Shaping an antibody Fv against ThiS

A phenylalanine just ahead of the twin-glycine tail marks this site on ThiS, a sulfur carrier protein from Fusobacterium. Every structure and outcome here comes from prediction, and no binding has been measured.

The target: MKIILNGVEEEIEKEIILKEFIEKTSIEKNITLSGAVVLINDNLIKKDNWQDVTIKENDVVEVLVFVSGG

The starting Fv: VH: QVQLVQSGAEVKKPGSSVKVSCKASGGTSRFAVYSWVRQAPGQGLEYLGEVATYDNEQNYNKKFKGRVTITADKSTSTAYMELSSLRSEDTAVYYCAREPFISIFTPEPEQYWGQGTMVTVSS VL: DVVMTQSPLSLPVTLGQPASISCRSSQSLDDDDGDTGLNWFQQRPGQSPRRLIYKGSNRASGVPDRFSGSGSGTDFTLKISRVEAEDVGVYYCMQSSGGTGTFGQGTKLEIK

HC and LC mark the binder's heavy and light chains, and residues without a prefix belong to the target. Numbering is sequential along each chain. Each variant is built on the incumbent, the best design so far, and compared with it.

Q: What does HC F31V do in CDR-H1?

A: Predicted binding is about unchanged, so the starting design stays. The phenylalanine lies against L39, D42 and E62, whereas valine touches L39 and L64. A smaller hydrophobic side chain apparently serves here too.

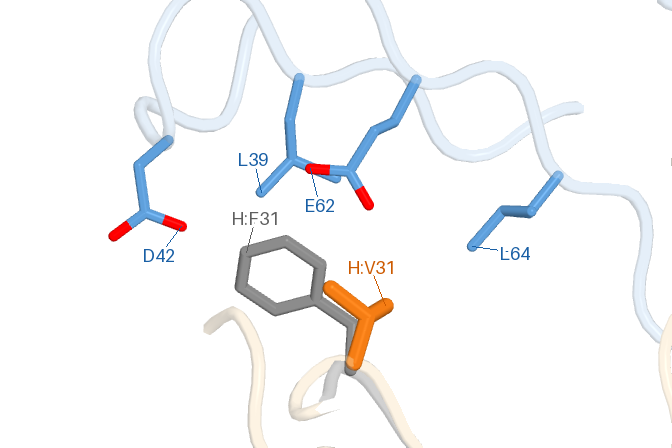
HC F31V beside L39, D42, E62 and L64, with the old side chain gray, the new one orange and target residues blue. Each close-up shows one of several predicted models, with close polar atoms joined by dashes; the description keeps to bonds found in a majority of the models.

Q: How does HC I104A fare in CDR-H3?

A: It is predicted to strengthen binding and becomes the incumbent. Isoleucine only grazes a patch that includes L5, T25, I31 and V63. Alanine settles against V63 and V65 and forms a backbone-to-backbone hydrogen bond with V63, while neighboring HC F105 gains T25, I31 and V63. Removing bulk probably lets the loop approach the target strand closely enough to pair with it.

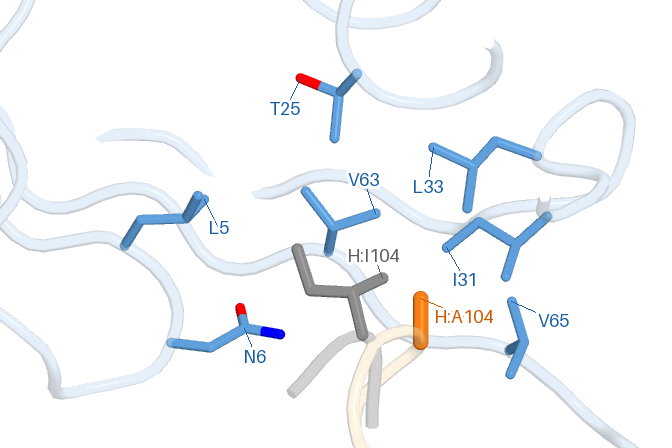
HC I104A among target residues L5, T25, I31, V63 and V65.

Q: What happens with HC P100N, HC F101N and HC F105L together in CDR-H3?

A: The variant comes out far behind in the prediction. HC F101 covers V37, L64, V65 and F66, but asparagine keeps only L64 and F66. Leucine at HC 105 retains L5 and N6 while giving up T25, K29, I31 and V63. HC 100 makes little contact either way. Lost aromatic coverage is a likely cause, though the mutations cannot be judged separately.

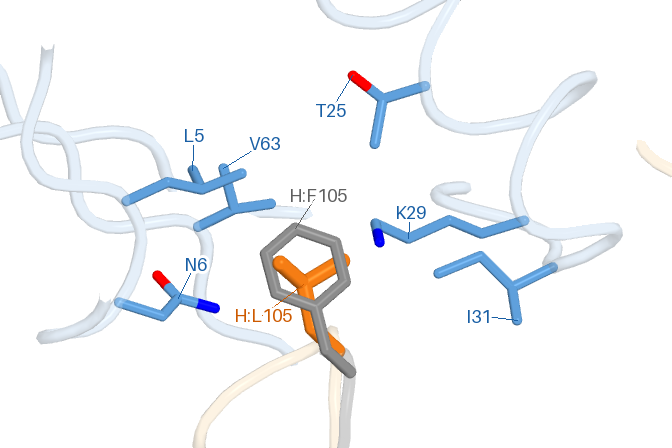
HC F105L with target residues L5, N6, T25, K29, I31 and V63.

Q: What about HC F31V combined with HC A104I and HC P109G in CDR-H3?

A: This is computed to be unfavorable. The restored isoleucine touches L5 and N6 but loses the backbone bond to V63, and glycine gives up the proline's contact with V67. Valine at HC 31 adds L64 and F66, and the pose shifts. The result fits a preference for alanine at HC 104, although a more flexible loop may also contribute.

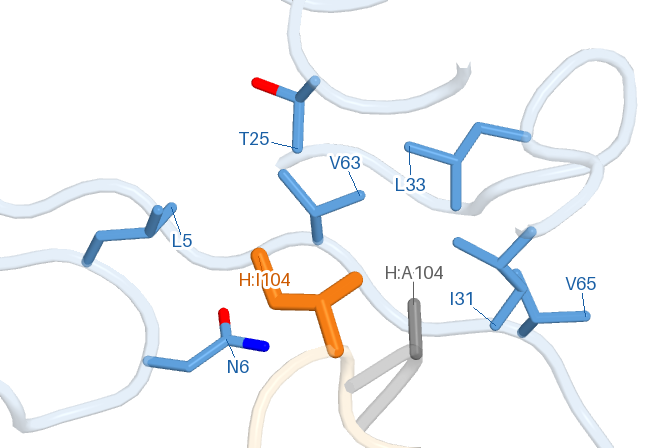
HC A104I near target residues L5, N6, V63 and V65.

Q: Does LC G37F in CDR-L1 make a difference?

A: It comes out about level in the prediction and is not kept. Glycine has no lasting contact, while phenylalanine reaches G69 in the target's tail. A glycine offers a ring little surface to bury, which may be why the contact adds so little.

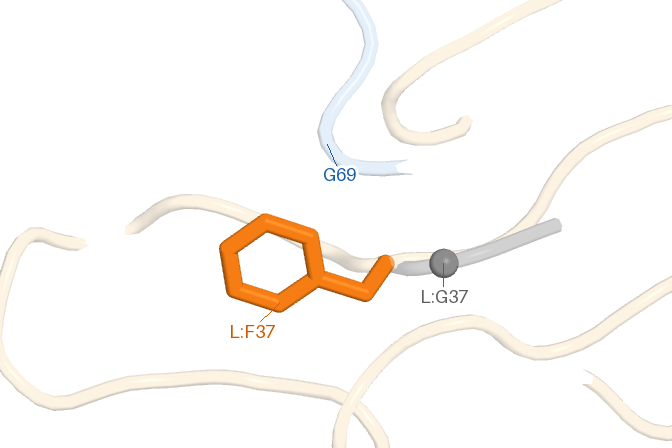
LC G37F next to target residue G69.

Q: How does HC F105W, a larger ring in CDR-H3, compare?

A: It is predicted to weaken binding. Tryptophan meets the same residues as phenylalanine: L5, N6, T25, K29, I31 and V63. The contacts therefore do not explain the loss, though the larger ring may fit less comfortably.

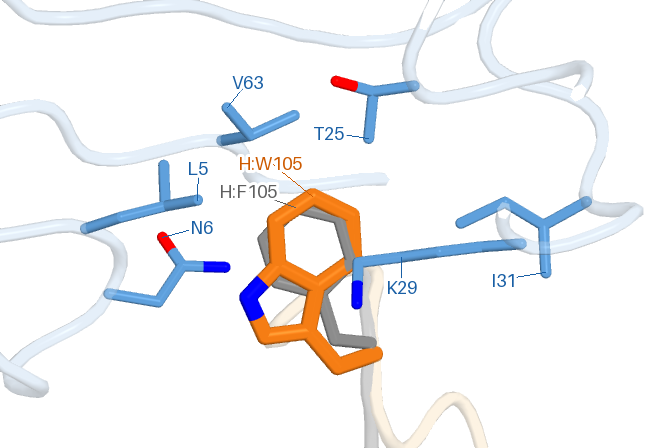
HC F105W amid target residues L5, N6, T25, K29, I31 and V63.

Q: What comes of adding a hydroxyl in CDR-H3 with HC F101Y?

A: Computed binding hardly moves, and the incumbent stays. Both rings rest on V37, L64, V65 and F66, suggesting that the ring does the work and the hydroxyl is simply tolerated.

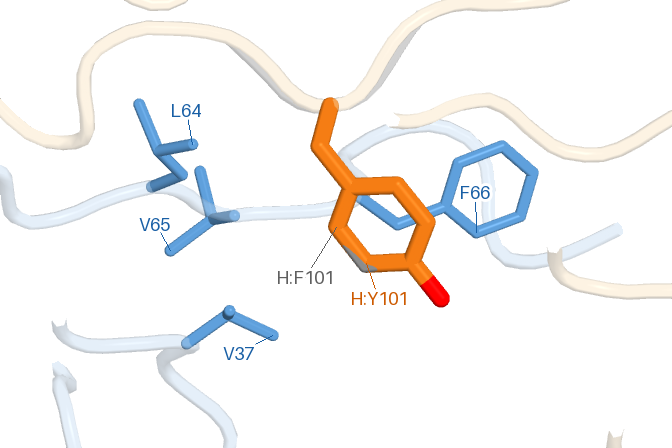
HC F101Y with target residues V37, L64, V65 and F66.

Q: How do HC I102M and HC A104V in CDR-H3 fare with LC M94V in CDR-L3?

A: Together they are computed to be strongly unfavorable. Methionine keeps the backbone bond to V65 but loses V67. Valine at HC 104 meets L5, T25 and L33 instead of pairing with V63, and LC 94 lets go of G70. The pose shifts, and HC F105 also loses V63. Branching at HC 104 again seems to obstruct strand pairing, but its share of the loss is unknown.

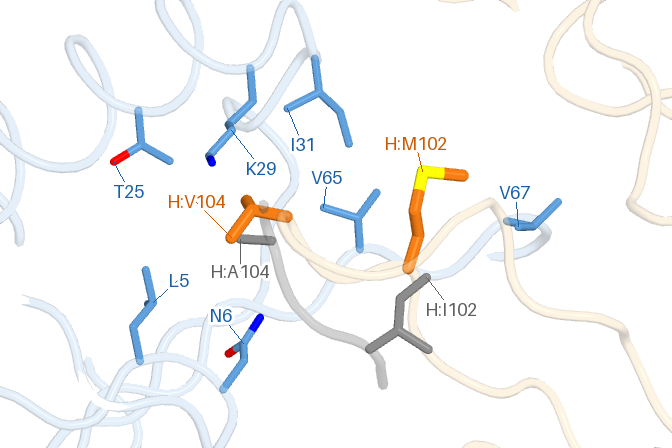
HC A104V and HC I102M near L5, T25, V65 and V67, with the old binder laid onto the new pose.

Q: What follows from HC F31Y in CDR-H1, HC Y54A in CDR-H2 and the framework mutation LC Y54A?

A: The variant falls far behind in the prediction. In the incumbent, HC F31 touches L39, HC Y54 covers V37 and L44, and LC Y54 leans on V67. The variant cannot be placed reliably on the target, so its contacts are unknown. Stripping away both tyrosine rings plausibly removes support around CDR-H3.

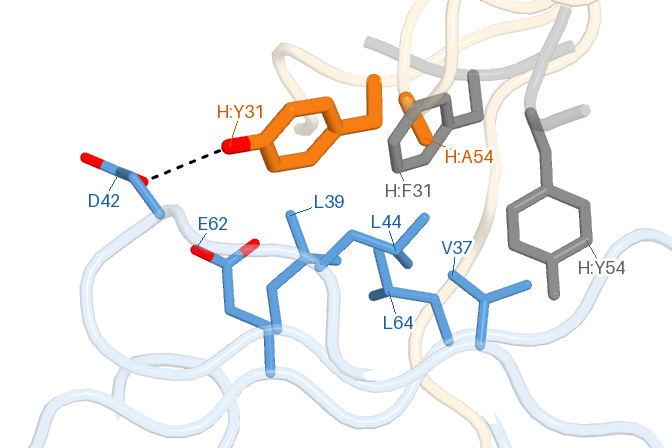
HC F31Y and HC Y54A with target residues V37, L39, L44 and L64.

Q: What do HC I102V and HC S103N in CDR-H3 do alongside LC G37F?

A: They come out ahead in the prediction, and all three join HC I104A in the incumbent. Valine preserves the backbone bond to V65 while losing V67. Asparagine hydrogen-bonds to N6, as serine does, and also packs against it, and LC F37 reaches G69. Since LC G37F alone is about neutral, the heavy-chain changes may matter more, but neither is tested alone.

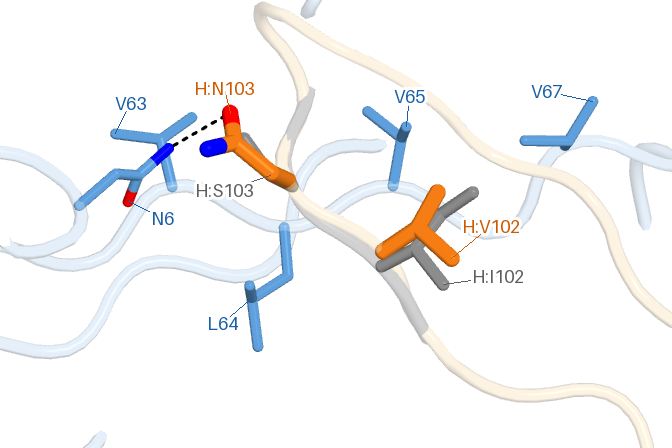
HC I102V and HC S103N beside target residues N6, V65 and V67.

Q: How about HC N56G in CDR-H2 with HC F101Y and HC P107Q in CDR-H3?

A: This combination is predicted to weaken binding greatly. HC 56 has no stable contact before or after, the tyrosine keeps only L64 and F66, and glutamine reaches I31 where proline merely brushes V67. The hydrogen bonds from HC N103 to N6 and HC A104 to V63 disappear, as does the salt bridge from HC R30 to E62. With HC F101Y tolerated earlier, one inference is that the proline helps hold the loop's shape, though HC N56G could also matter.

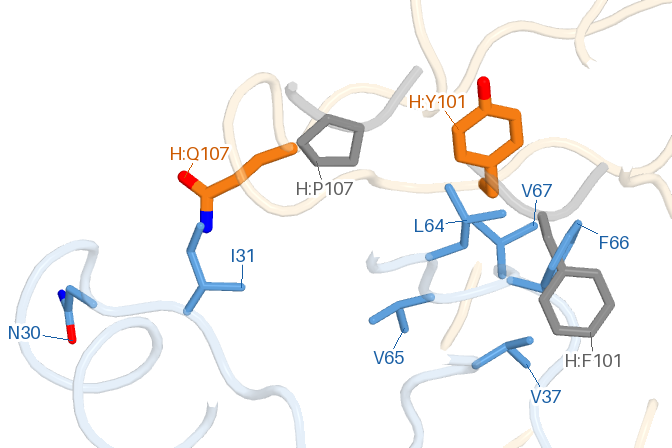
HC F101Y and HC P107Q with target residues I31, V37, L64, F66 and V67.

Q: What results from HC F101W and HC N103T in CDR-H3, plus LC G99T in CDR-L3?

A: The prediction puts this variant far behind. Tryptophan keeps the phenylalanine's partners, while threonine at HC 103 still touches N6 but loses the hydrogen bond. LC 99 makes no regular contact in either form, and HC F105 loses V63. Crowding and the missing bond are both possible causes.

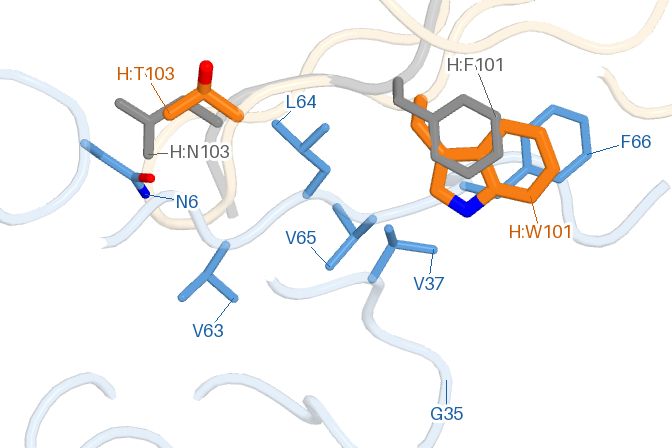
HC F101W and HC N103T near target residues N6, V37, V63, L64 and F66.

Q: Does removing a charge from CDR-H2 with HC D55Q matter?

A: It is computed to be roughly neutral and is not carried forward. Aspartate has no steady partner, whereas glutamine reaches L44 and K46. These contacts may be too peripheral to help.

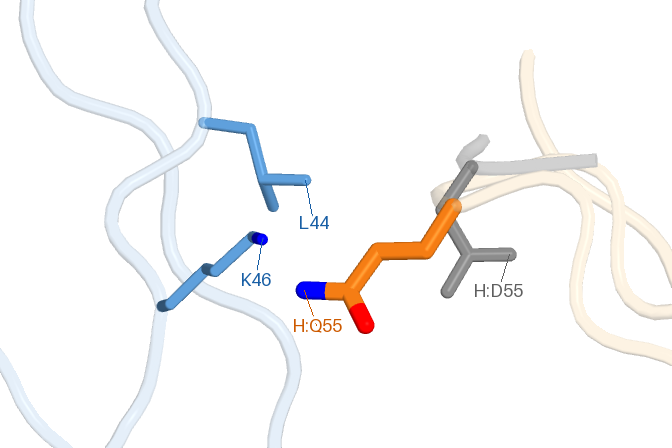
HC D55Q beside target residues L44 and K46.

Q: What does HC F31A do in CDR-H1?

A: It is predicted to weaken binding. Phenylalanine rests on L39 and L64, and alanine holds neither. Amid other small rearrangements, LC K55 loses its hydrogen bond to the V67 backbone. Given the earlier tolerance of valine, this position seems to need enough hydrophobic bulk to reach the leucines.

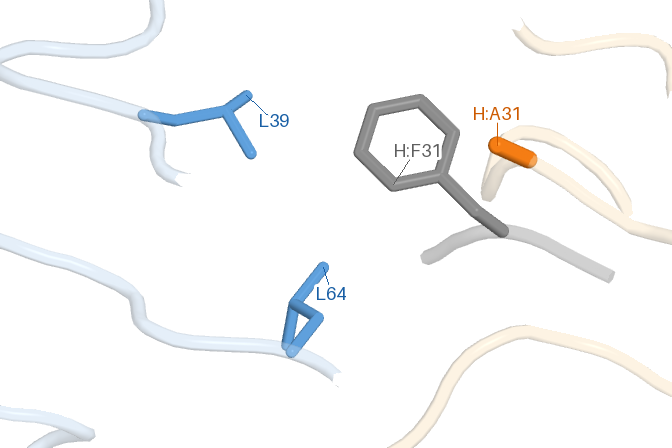
HC F31A with target residues L39 and L64.

Q: How does HC F101Y fare alone on the present incumbent?

A: Predicted binding is about the same, and phenylalanine stays. Tyrosine preserves the contacts with V37, L64, V65 and F66. Its earlier poor showing with HC N56G and HC P107Q therefore points to those mutations, or to the combination.

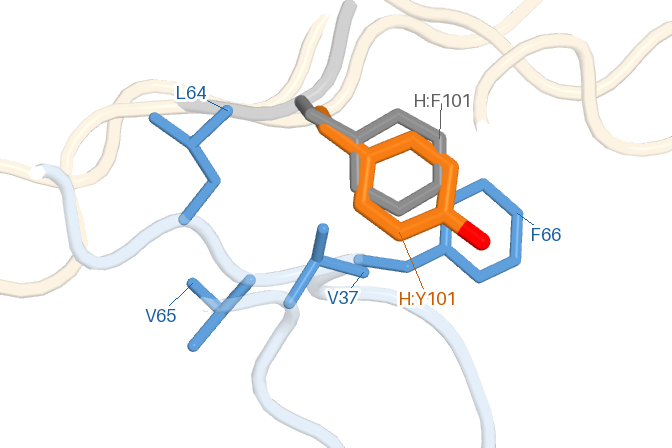
HC F101Y against target residues V37, L64, V65 and F66.

The best design overall carries HC I102V, HC S103N, HC I104A and LC G37F. It comes out far ahead of the start in the prediction, with moderate confidence in its modelled interface.

Its sequence: VH: QVQLVQSGAEVKKPGSSVKVSCKASGGTSRFAVYSWVRQAPGQGLEYLGEVATYDNEQNYNKKFKGRVTITADKSTSTAYMELSSLRSEDTAVYYCAREPFVNAFTPEPEQYWGQGTMVTVSS VL: DVVMTQSPLSLPVTLGQPASISCRSSQSLDDDDGDTFLNWFQQRPGQSPRRLIYKGSNRASGVPDRFSGSGSGTDFTLKISRVEAEDVGVYYCMQSSGGTGTFGQGTKLEIK

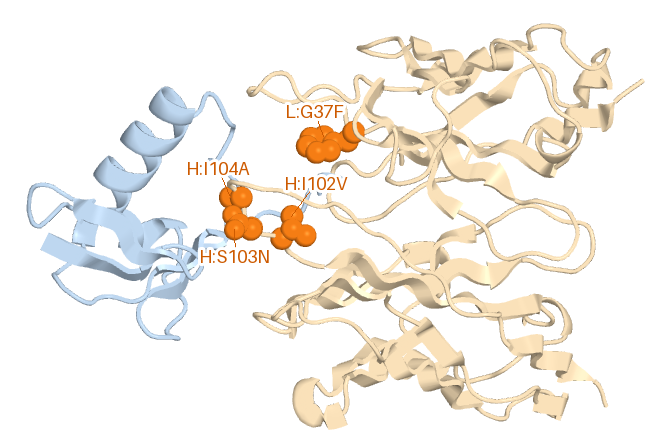
The final complex, with the target pale blue, the binder pale orange and side chains that differ from the start as orange spheres.

The predictions favor a CDR-H3 that pairs its backbone with V63 and V65, with a small alanine at HC 104 and a side chain at HC 103 that hydrogen-bonds to N6. On either side, they favor phenylalanine or tyrosine at HC 101 against L64 and F66, and phenylalanine at HC 105 against the patch around L5 and I31. HC 31 does best with a hydrophobic side chain larger than alanine, while HC Y54 and LC Y54 cover neighboring surfaces and HC R30 pairs with D42 and E62.

The clearest things to avoid are isoleucine at HC 104, tryptophan at HC 105 and alanine at HC 31. Combined mutations also argue, less directly, against valine at HC 104, removing the interface's aromatic rings, and replacing HC P107 or HC P109.